Engineer: The site on this pyroglutamyl-peptidase I from Trichosporonaceae is a loop rich in proline and aliphatic side chains, beside helices that mix nonpolar and charged groups. A nanobody has to cover the greasy parts while satisfying the polar groups it buries.

The target sequence is: MILITGFEPFGGETENPSRLSARLAVENLNREGVSAAFLEVPVVFARAGPAVIDKAASVRADVVVCVGVAGDRKLISLERTAYNVKRGRIPDNDGAKPDGEIILPGPNTLTTRLPVSKALDAIKAAGIPVEISDDAGRYVCNTLLYTVVAQLPEETPAGFVHVPQASEVSIEKQAEALQIVAMLALEQVKAQTLG

The starting nanobody is: QVQLQESGGGLVQAGDSLRLSCTTSGSTFSRYVMGWFRQAPGEEREFGASINWNGITFYADSVKGRFTISRDNAKNTVYLQMNSLKAEDTAVYYCAAVRRLSDYDPPTELYWGQGTQVTVSS

Co-folded model of the target and the binder:
Amino acid sequence: MILITGFEPFGGETENPSRLSARLAVENLNREGVSAAFLEVPVVFARAGPAVIDKAASVRADVVVCVGVAGDRKLISLERTAYNVKRGRIPDNDGAKPDGEIILPGPNTLTTRLPVSKALDAIKAAGIPVEISDDAGRYVCNTLLYTVVAQLPEETPAGFVHVPQASEVSIEKQAEALQIVAMLALEQVKAQTLG
Amino acid sequence: QVQLQESGGGLVQAGDSLRLSCTTSGSTFSRYVMGWFRQAPGEEREFGASINWNGITFYADSVKGRFTISRDNAKNTVYLQMNSLKAEDTAVYYCAAVRRLSDYDPPTELYWGQGTQVTVSS
């Protein structure tokens, strides 16, 4: 079971490419016979992490790929590093605006559990613009990344992918990249189980 | 509101061991993320160790292998076993908690204890 999440709109926007590309990736995986589920996540510091963790437990997810929009980027960004800090330049969708608090008791940084090096190579080979990033920001996306890495079991690959606007990379190309990440992570889980 | 009560601090010699305890006043302790931070005079508070509700632990590099965090959900208590203490471990040690009740209750507030002094003389 692969869980892919996307965010609701925020900051006065009416759409968020992350929920469109995540939903399409899930639909494509299921069409190809791979069990996958989609979750729309609130842009809320307090609720994003718990929503994903509870959904992952509910569906017994083997892999968790969280997706958010980075509207200032031109590439798909495979986020490698999460920072244990919350900071909002704007309020979240429940009105919270943290200013430097830690997310939870834990290290200053955590590393993604997604296979970002292999995923980078495979996504490049598919002709899709991609990078590895060490800066998911300090807003709800970074909080979600930190939380899923900190609180899901170590044997469960979990992490975060930033997608640009659909005008930079089409929703279809974004979905293909997400499927590549998810399938490589699923292969990693199956190799651990067989070895 | 959650109240955290630390105990077990004191003055010890380098190489000695101490065990800190932190007891919480709340129900649903089994859902807390618990941690220990420390602050030396004139320094920023730094992470030491943490333990999730499912038992997953994290340690700062400076204490890894010497400190062990554990929890006893029946006693609403988290422990920090500190072995092979060094002068640089001298600090006020703070217990920290994040409580989660349900998907609709914000797990958001970070609670701090009052701190307990640990002094390691060389």

Numbering runs sequentially along each chain, with no antibody scheme. How does the nanobody sit?

Analyst: Every structure and binding change here is a computed prediction, not a laboratory measurement. The binder's Val33, Phe37, Phe47, Ser50, Val98 and Leu110 surround the target loop from Ile102 to Pro107, while CDR2 and CDR3 reach the helices. Each variant is compared with the reference, the best design so far.

Engineer: The binder's Trp53 in CDR2 rests on target Gln151, and its Ala96 in CDR3 grazes target Pro105. Does W53N/A96H tend to improve or spoil binding?

Analyst: It is predicted to spoil it badly, and no reliable pose emerges. Losing the broad indole or crowding the loop with histidine could be responsible.

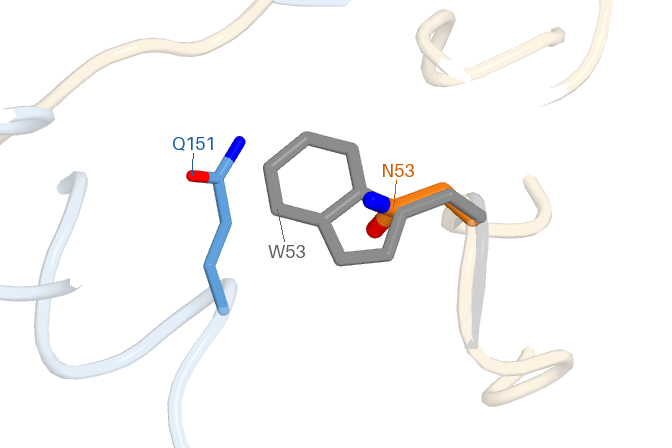
W53N on the reference pose near target Gln151, with the old side chain gray, the new one orange and target residues blue. Only one of the repeated predictions is pictured each time, with dashes for its possible hydrogen bonds; the text counts only contacts that most of the models share.

Engineer: Binder Gly35 in CDR1 skims target Pro105, and binder Asn52 hydrogen-bonds to the backbone of target Ala150. Up, down or flat after G35L/N52T?

Analyst: Far down, in the prediction, with no trustworthy pose. Leucine may not fit where glycine sits, or threonine may fall short of the hydrogen bond.

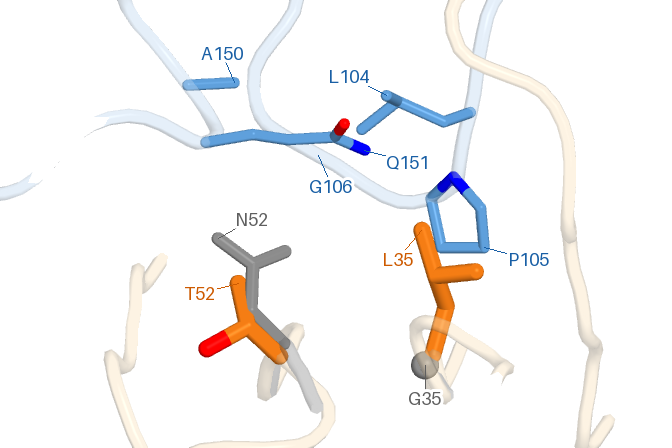
G35L/N52T on the reference pose, near target Pro105 and Ala150.

Engineer: The binder's Pro107 in CDR3 lies against target Ala46. Is P107G likely to make it stickier?

Analyst: Yes, it is predicted to be stickier, and this becomes the reference. Glycine only brushes Ala46, so contacts don't explain the gain. Removing the proline ring may let CDR3 settle more comfortably.

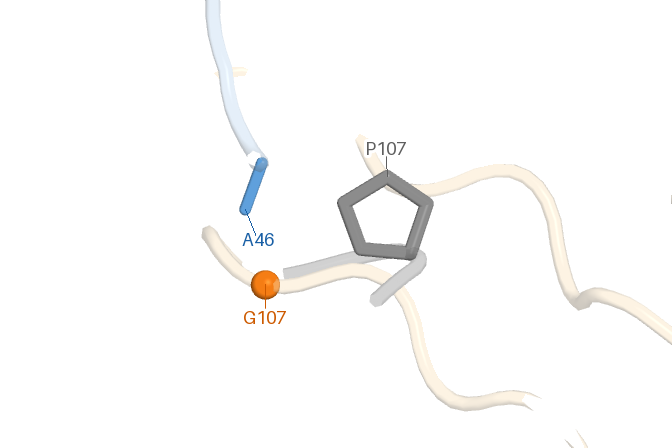
P107G beside target Ala46, with the old binder laid onto the new pose.

Engineer: Binder Gly107 and Thr108 now both graze target Ala46. Is binding gained or reduced with G107D/T108N?

Analyst: Predicted binding is sharply reduced. Asp107 finds no steady partner, and Asn108 just reaches target Lys86. Both polar groups may be poorly accommodated, though their effects can't be separated.

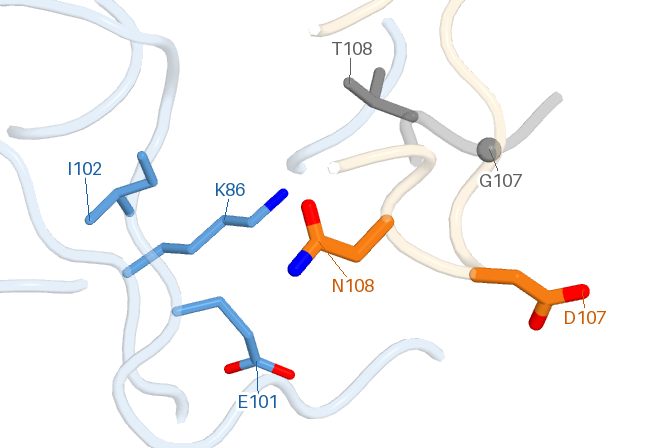
G107D/T108N near target Lys86, Glu101 and Ile102, with the old binder laid onto the new pose.

Engineer: Take binder Asn52, bonded to the target's Ala150 backbone, and binder Gly107, near target Ala46. Is N52E/G107F a gain, a loss or neutral?

Analyst: A large predicted loss, without a credible pose. Glutamate cannot donate asparagine's hydrogen bond, and phenylalanine adds considerable bulk. Either could matter.

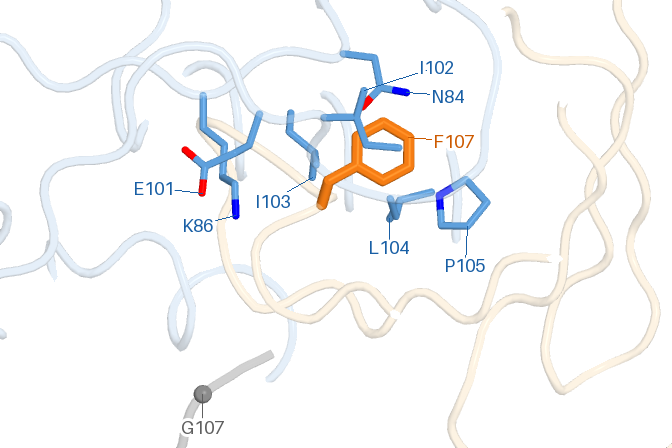
G107F on the reference pose, near target Lys86 and the loop from Glu101 to Pro105.

Engineer: Binder Val33 sits against target Pro105, and binder Leu110 against target Ile102. Should V33R/L110Q go into affinity maturation?

Analyst: No, it is expected to undermine binding severely, and the pose becomes uncertain. Two hydrophobic contacts turn charged or polar at once, which probably suits this greasy loop poorly.

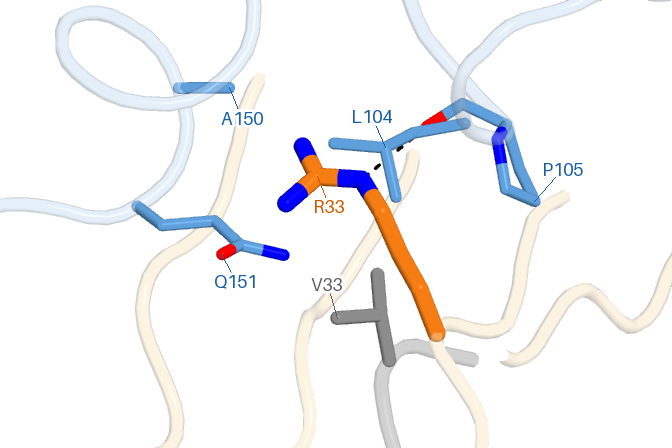
V33R near target Leu104, Pro105, Ala150 and Gln151.

Engineer: In CDR3, Arg100 forms a salt bridge with target Asp54, and Thr108 brushes target Ala46. Does R100L/T108S improve or spoil binding?

Analyst: It improves predicted binding greatly and becomes the reference. Leu100 nestles against target Pro50 and Gln151, while Ser108 hydrogen-bonds to the Ala46 backbone. Binder Arg31 takes over the Asp54 salt bridge, and binder Ser102 meets Pro50. Binder Asn52 now bonds to Gln151, as the binder's Asn52 and Asn54 give up their bonds to the target backbone. The gain plausibly comes from covering nonpolar helix surface while keeping Asp54 paired, but neither substitution can claim it alone.

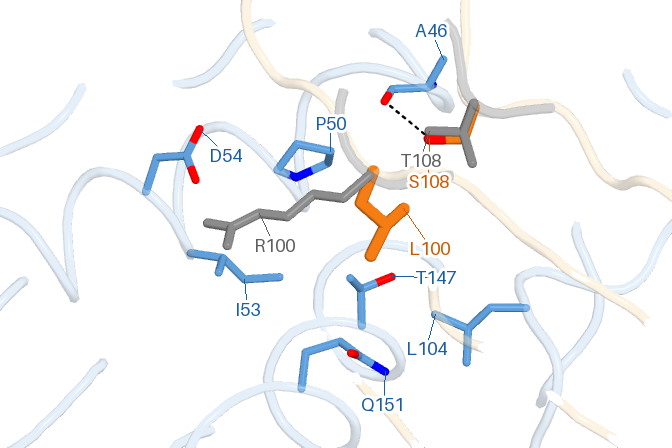
R100L/T108S among target Ala46, Pro50, Asp54 and Gln151.

Engineer: Binder Trp53 now only lightly touches target Ile53 and Gln151. Up, down or flat after W53P?

Analyst: Flat, as modelled, so the reference stays. Proline grazes Gln151, and binder Leu100 loses its packing on target Pro50. The indole seems dispensable in this pose.

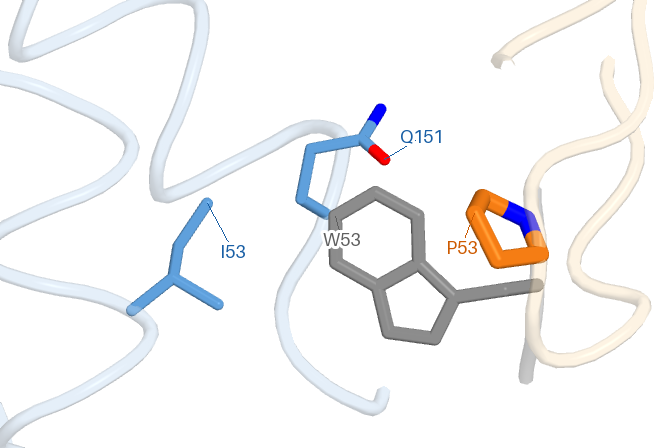
W53P beside target Ile53 and Gln151.

Engineer: Binder Leu100 lies against target Pro50 and Gln151. Is L100F likely to be stickier?

Analyst: No, predicted binding is about unchanged, and leucine stays. The ring covers target Gly49, Pro50, Ile53 and Thr147, while binder Ser102 loses a contact with target Ala51. The patch apparently accepts either hydrophobe without rewarding extra size.

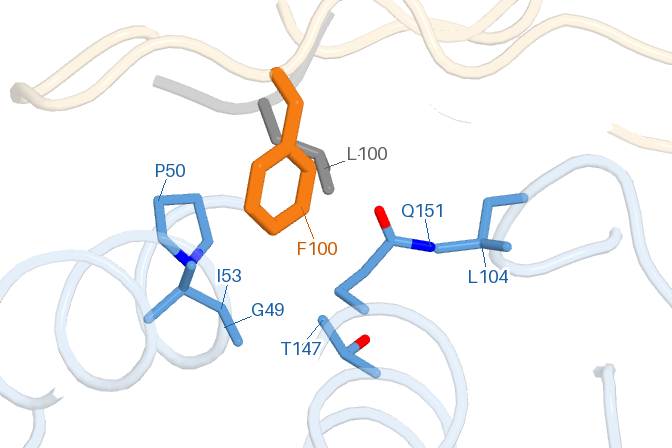
L100F among target Gly49, Pro50, Ile53 and Thr147.

Engineer: Binder Gly107 still skims target Ala46. Is binding gained or reduced with G107K?

Analyst: Neither, by prediction, so glycine is kept. Lysine makes no lasting target contact. Its tolerance suggests that the earlier gain came from removing proline more than from glycine's small size.

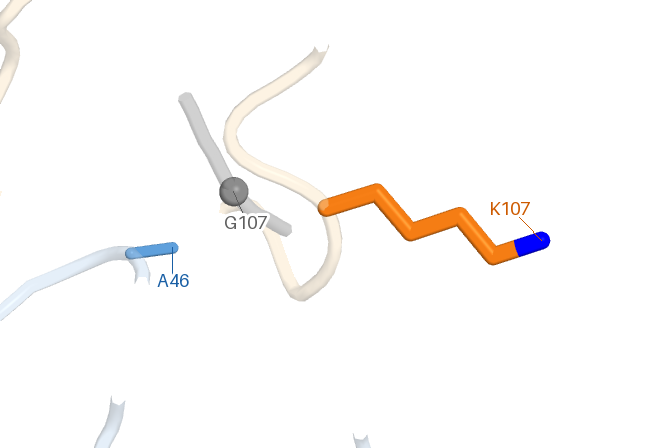
G107K near target Ala46.

Engineer: Binder Leu100 contacts target Pro50 and Gln151, and binder Asp105 grazes target Arg47. How would you label L100I/D105S?

Analyst: A predicted loss. Ile100 meets Pro50 and Thr147, and Ser105 has no steady partner. The binder also loses Arg31's salt bridge and the packing of Asn52 on Gln151 and Ser102 on Pro50. Isoleucine's branching near the backbone may shift CDR3, or the aspartate may have helped hold it.

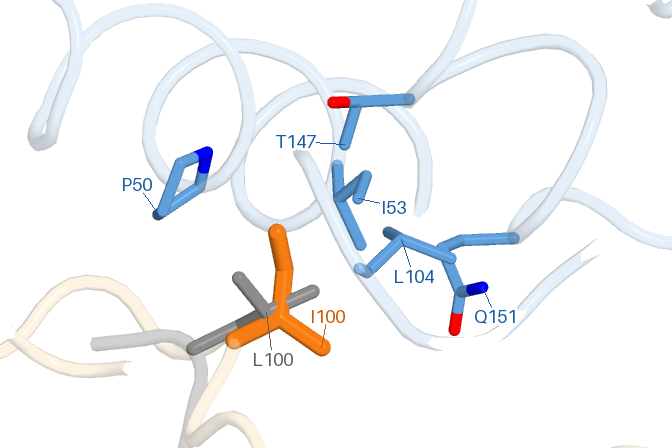
L100I near target Pro50, Thr147 and Gln151.

Engineer: With binder Leu100 on target Pro50 and Gln151, and binder Leu110 on target Ile102, should L100E/L110F go into maturation?

Analyst: No, modelled binding falls steeply. Phe110 spreads over target Ile102, Leu104 and Pro105, but Glu100 hardly reaches Pro50, Ile53 and Gln151. CDR2's original backbone bonds return and binder Leu101 meets Pro50, while Arg31's salt bridge and Ser102's packing disappear. A carboxylate on a nonpolar patch near target Asp54 is a plausible cause, though phenylalanine may contribute.

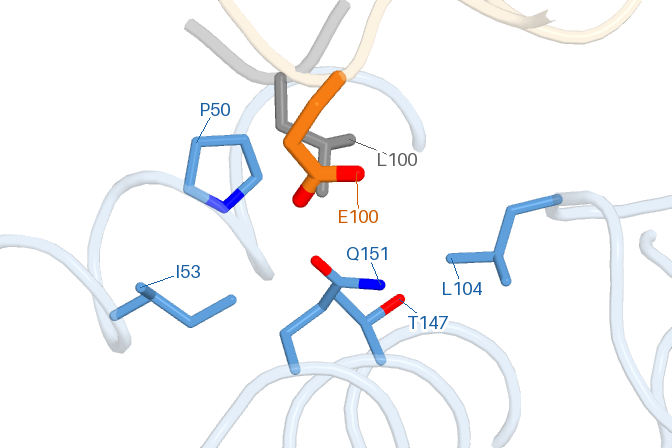
L100E near target Pro50, Ile53 and Gln151.

Engineer: Binder Asp103 in CDR3 has no steady target contact. Does D103P improve or spoil binding?

Analyst: It spoils predicted binding badly. Proline packs against target Pro50 and Ala51, but binder Ser102 loses those same contacts, and binder Asn52 loses its hydrogen bond to Gln151. Proline's restricted backbone probably reshapes CDR3 at a cost that its own packing cannot repay.

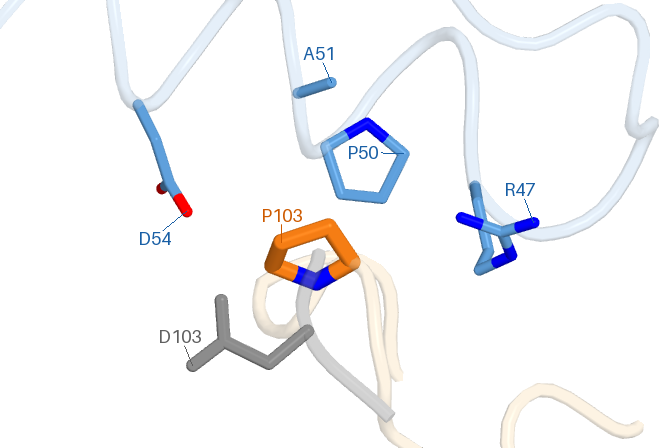
D103P near target Arg47, Pro50, Ala51 and Asp54.

Engineer: Binder Leu101 brushes target Ala46 and Pro50. Up, down or flat after L101I?

Analyst: Predicted flat, and leucine remains. Isoleucine just grazes Pro50, so this position probably contributes little directly.

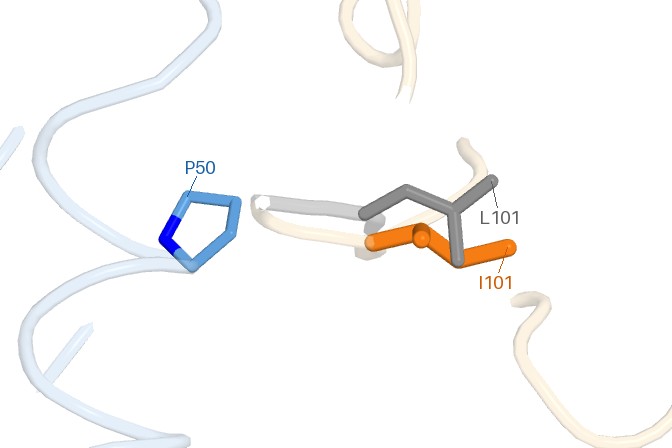
L101I beside target Pro50.

Engineer: Binder Ala97, at the base of CDR3, makes slight contact with target Pro105. Is A97S likely to be stickier?

Analyst: Yes, it is expected to be stickier and becomes the reference. Serine touches Pro105 just as lightly, and binder Ser102 loses its packing on target Ala51, so the contacts offer no explanation. The hydroxyl might steady the base of CDR3.

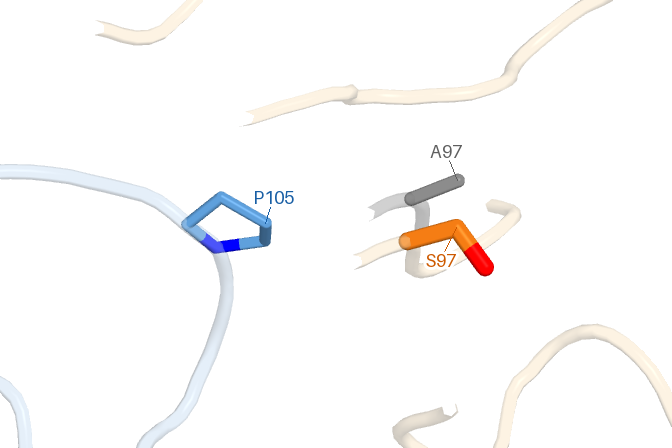
A97S near target Pro105.

Engineer: Binder Val98 fits against target Leu104 and Pro105. Is binding gained or reduced with V98W?

Analyst: Greatly reduced, in the prediction, with no dependable pose. Tryptophan is probably too large for the space valine fills against the loop.

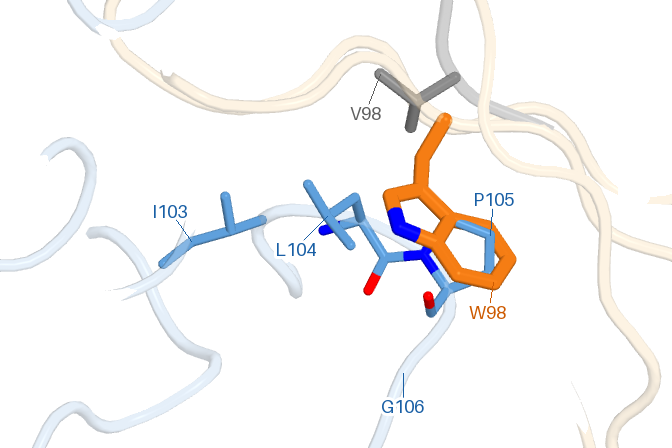
V98W on the reference pose, near target Ile103, Leu104, Pro105 and Gly106.

Engineer: Which design comes out best overall?

Analyst: The one carrying A97S/R100L/P107G/T108S. Its modelled interface is confident, and its predicted binding is far better than that of the start.

Its sequence is: QVQLQESGGGLVQAGDSLRLSCTTSGSTFSRYVMGWFRQAPGEEREFGASINWNGITFYADSVKGRFTISRDNAKNTVYLQMNSLKAEDTAVYYCASVRLLSDYDPGSELYWGQGTQVTVSS

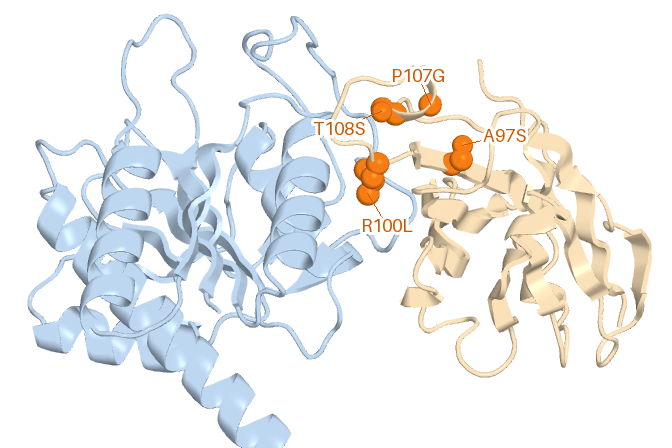
The final complex, with the target pale blue, the binder pale orange and side chains that differ from the start as orange spheres.

Engineer: What does this target want from a binder?

Analyst: The predictions favor a close, largely nonpolar cradle for its loop. The binder's Val33, Phe37 and Val98 surround target Pro105, and its Ser50 bonds to that residue's backbone. Binder Leu110 and Trp112 cover target Ile102, while binder Phe47 and Phe58 cover target Pro107.

On the helices, they favor leucine or phenylalanine at binder position 100, against target Pro50. Polar partners sit alongside: binder Arg31 and Ser102 for target Asp54, and binder Asn52 for target Gln151. Serine is favored at binder positions 97 and 108, the latter seen only together with Leu100. Glycine or lysine serves at 107, and positions 53 and 101 allow some variation.

The predictions argue against a bulky side chain at binder position 98 and proline at 103 or 107. On the weaker evidence of paired substitutions, they also discourage charged or polar replacements at 33, 100 and 110.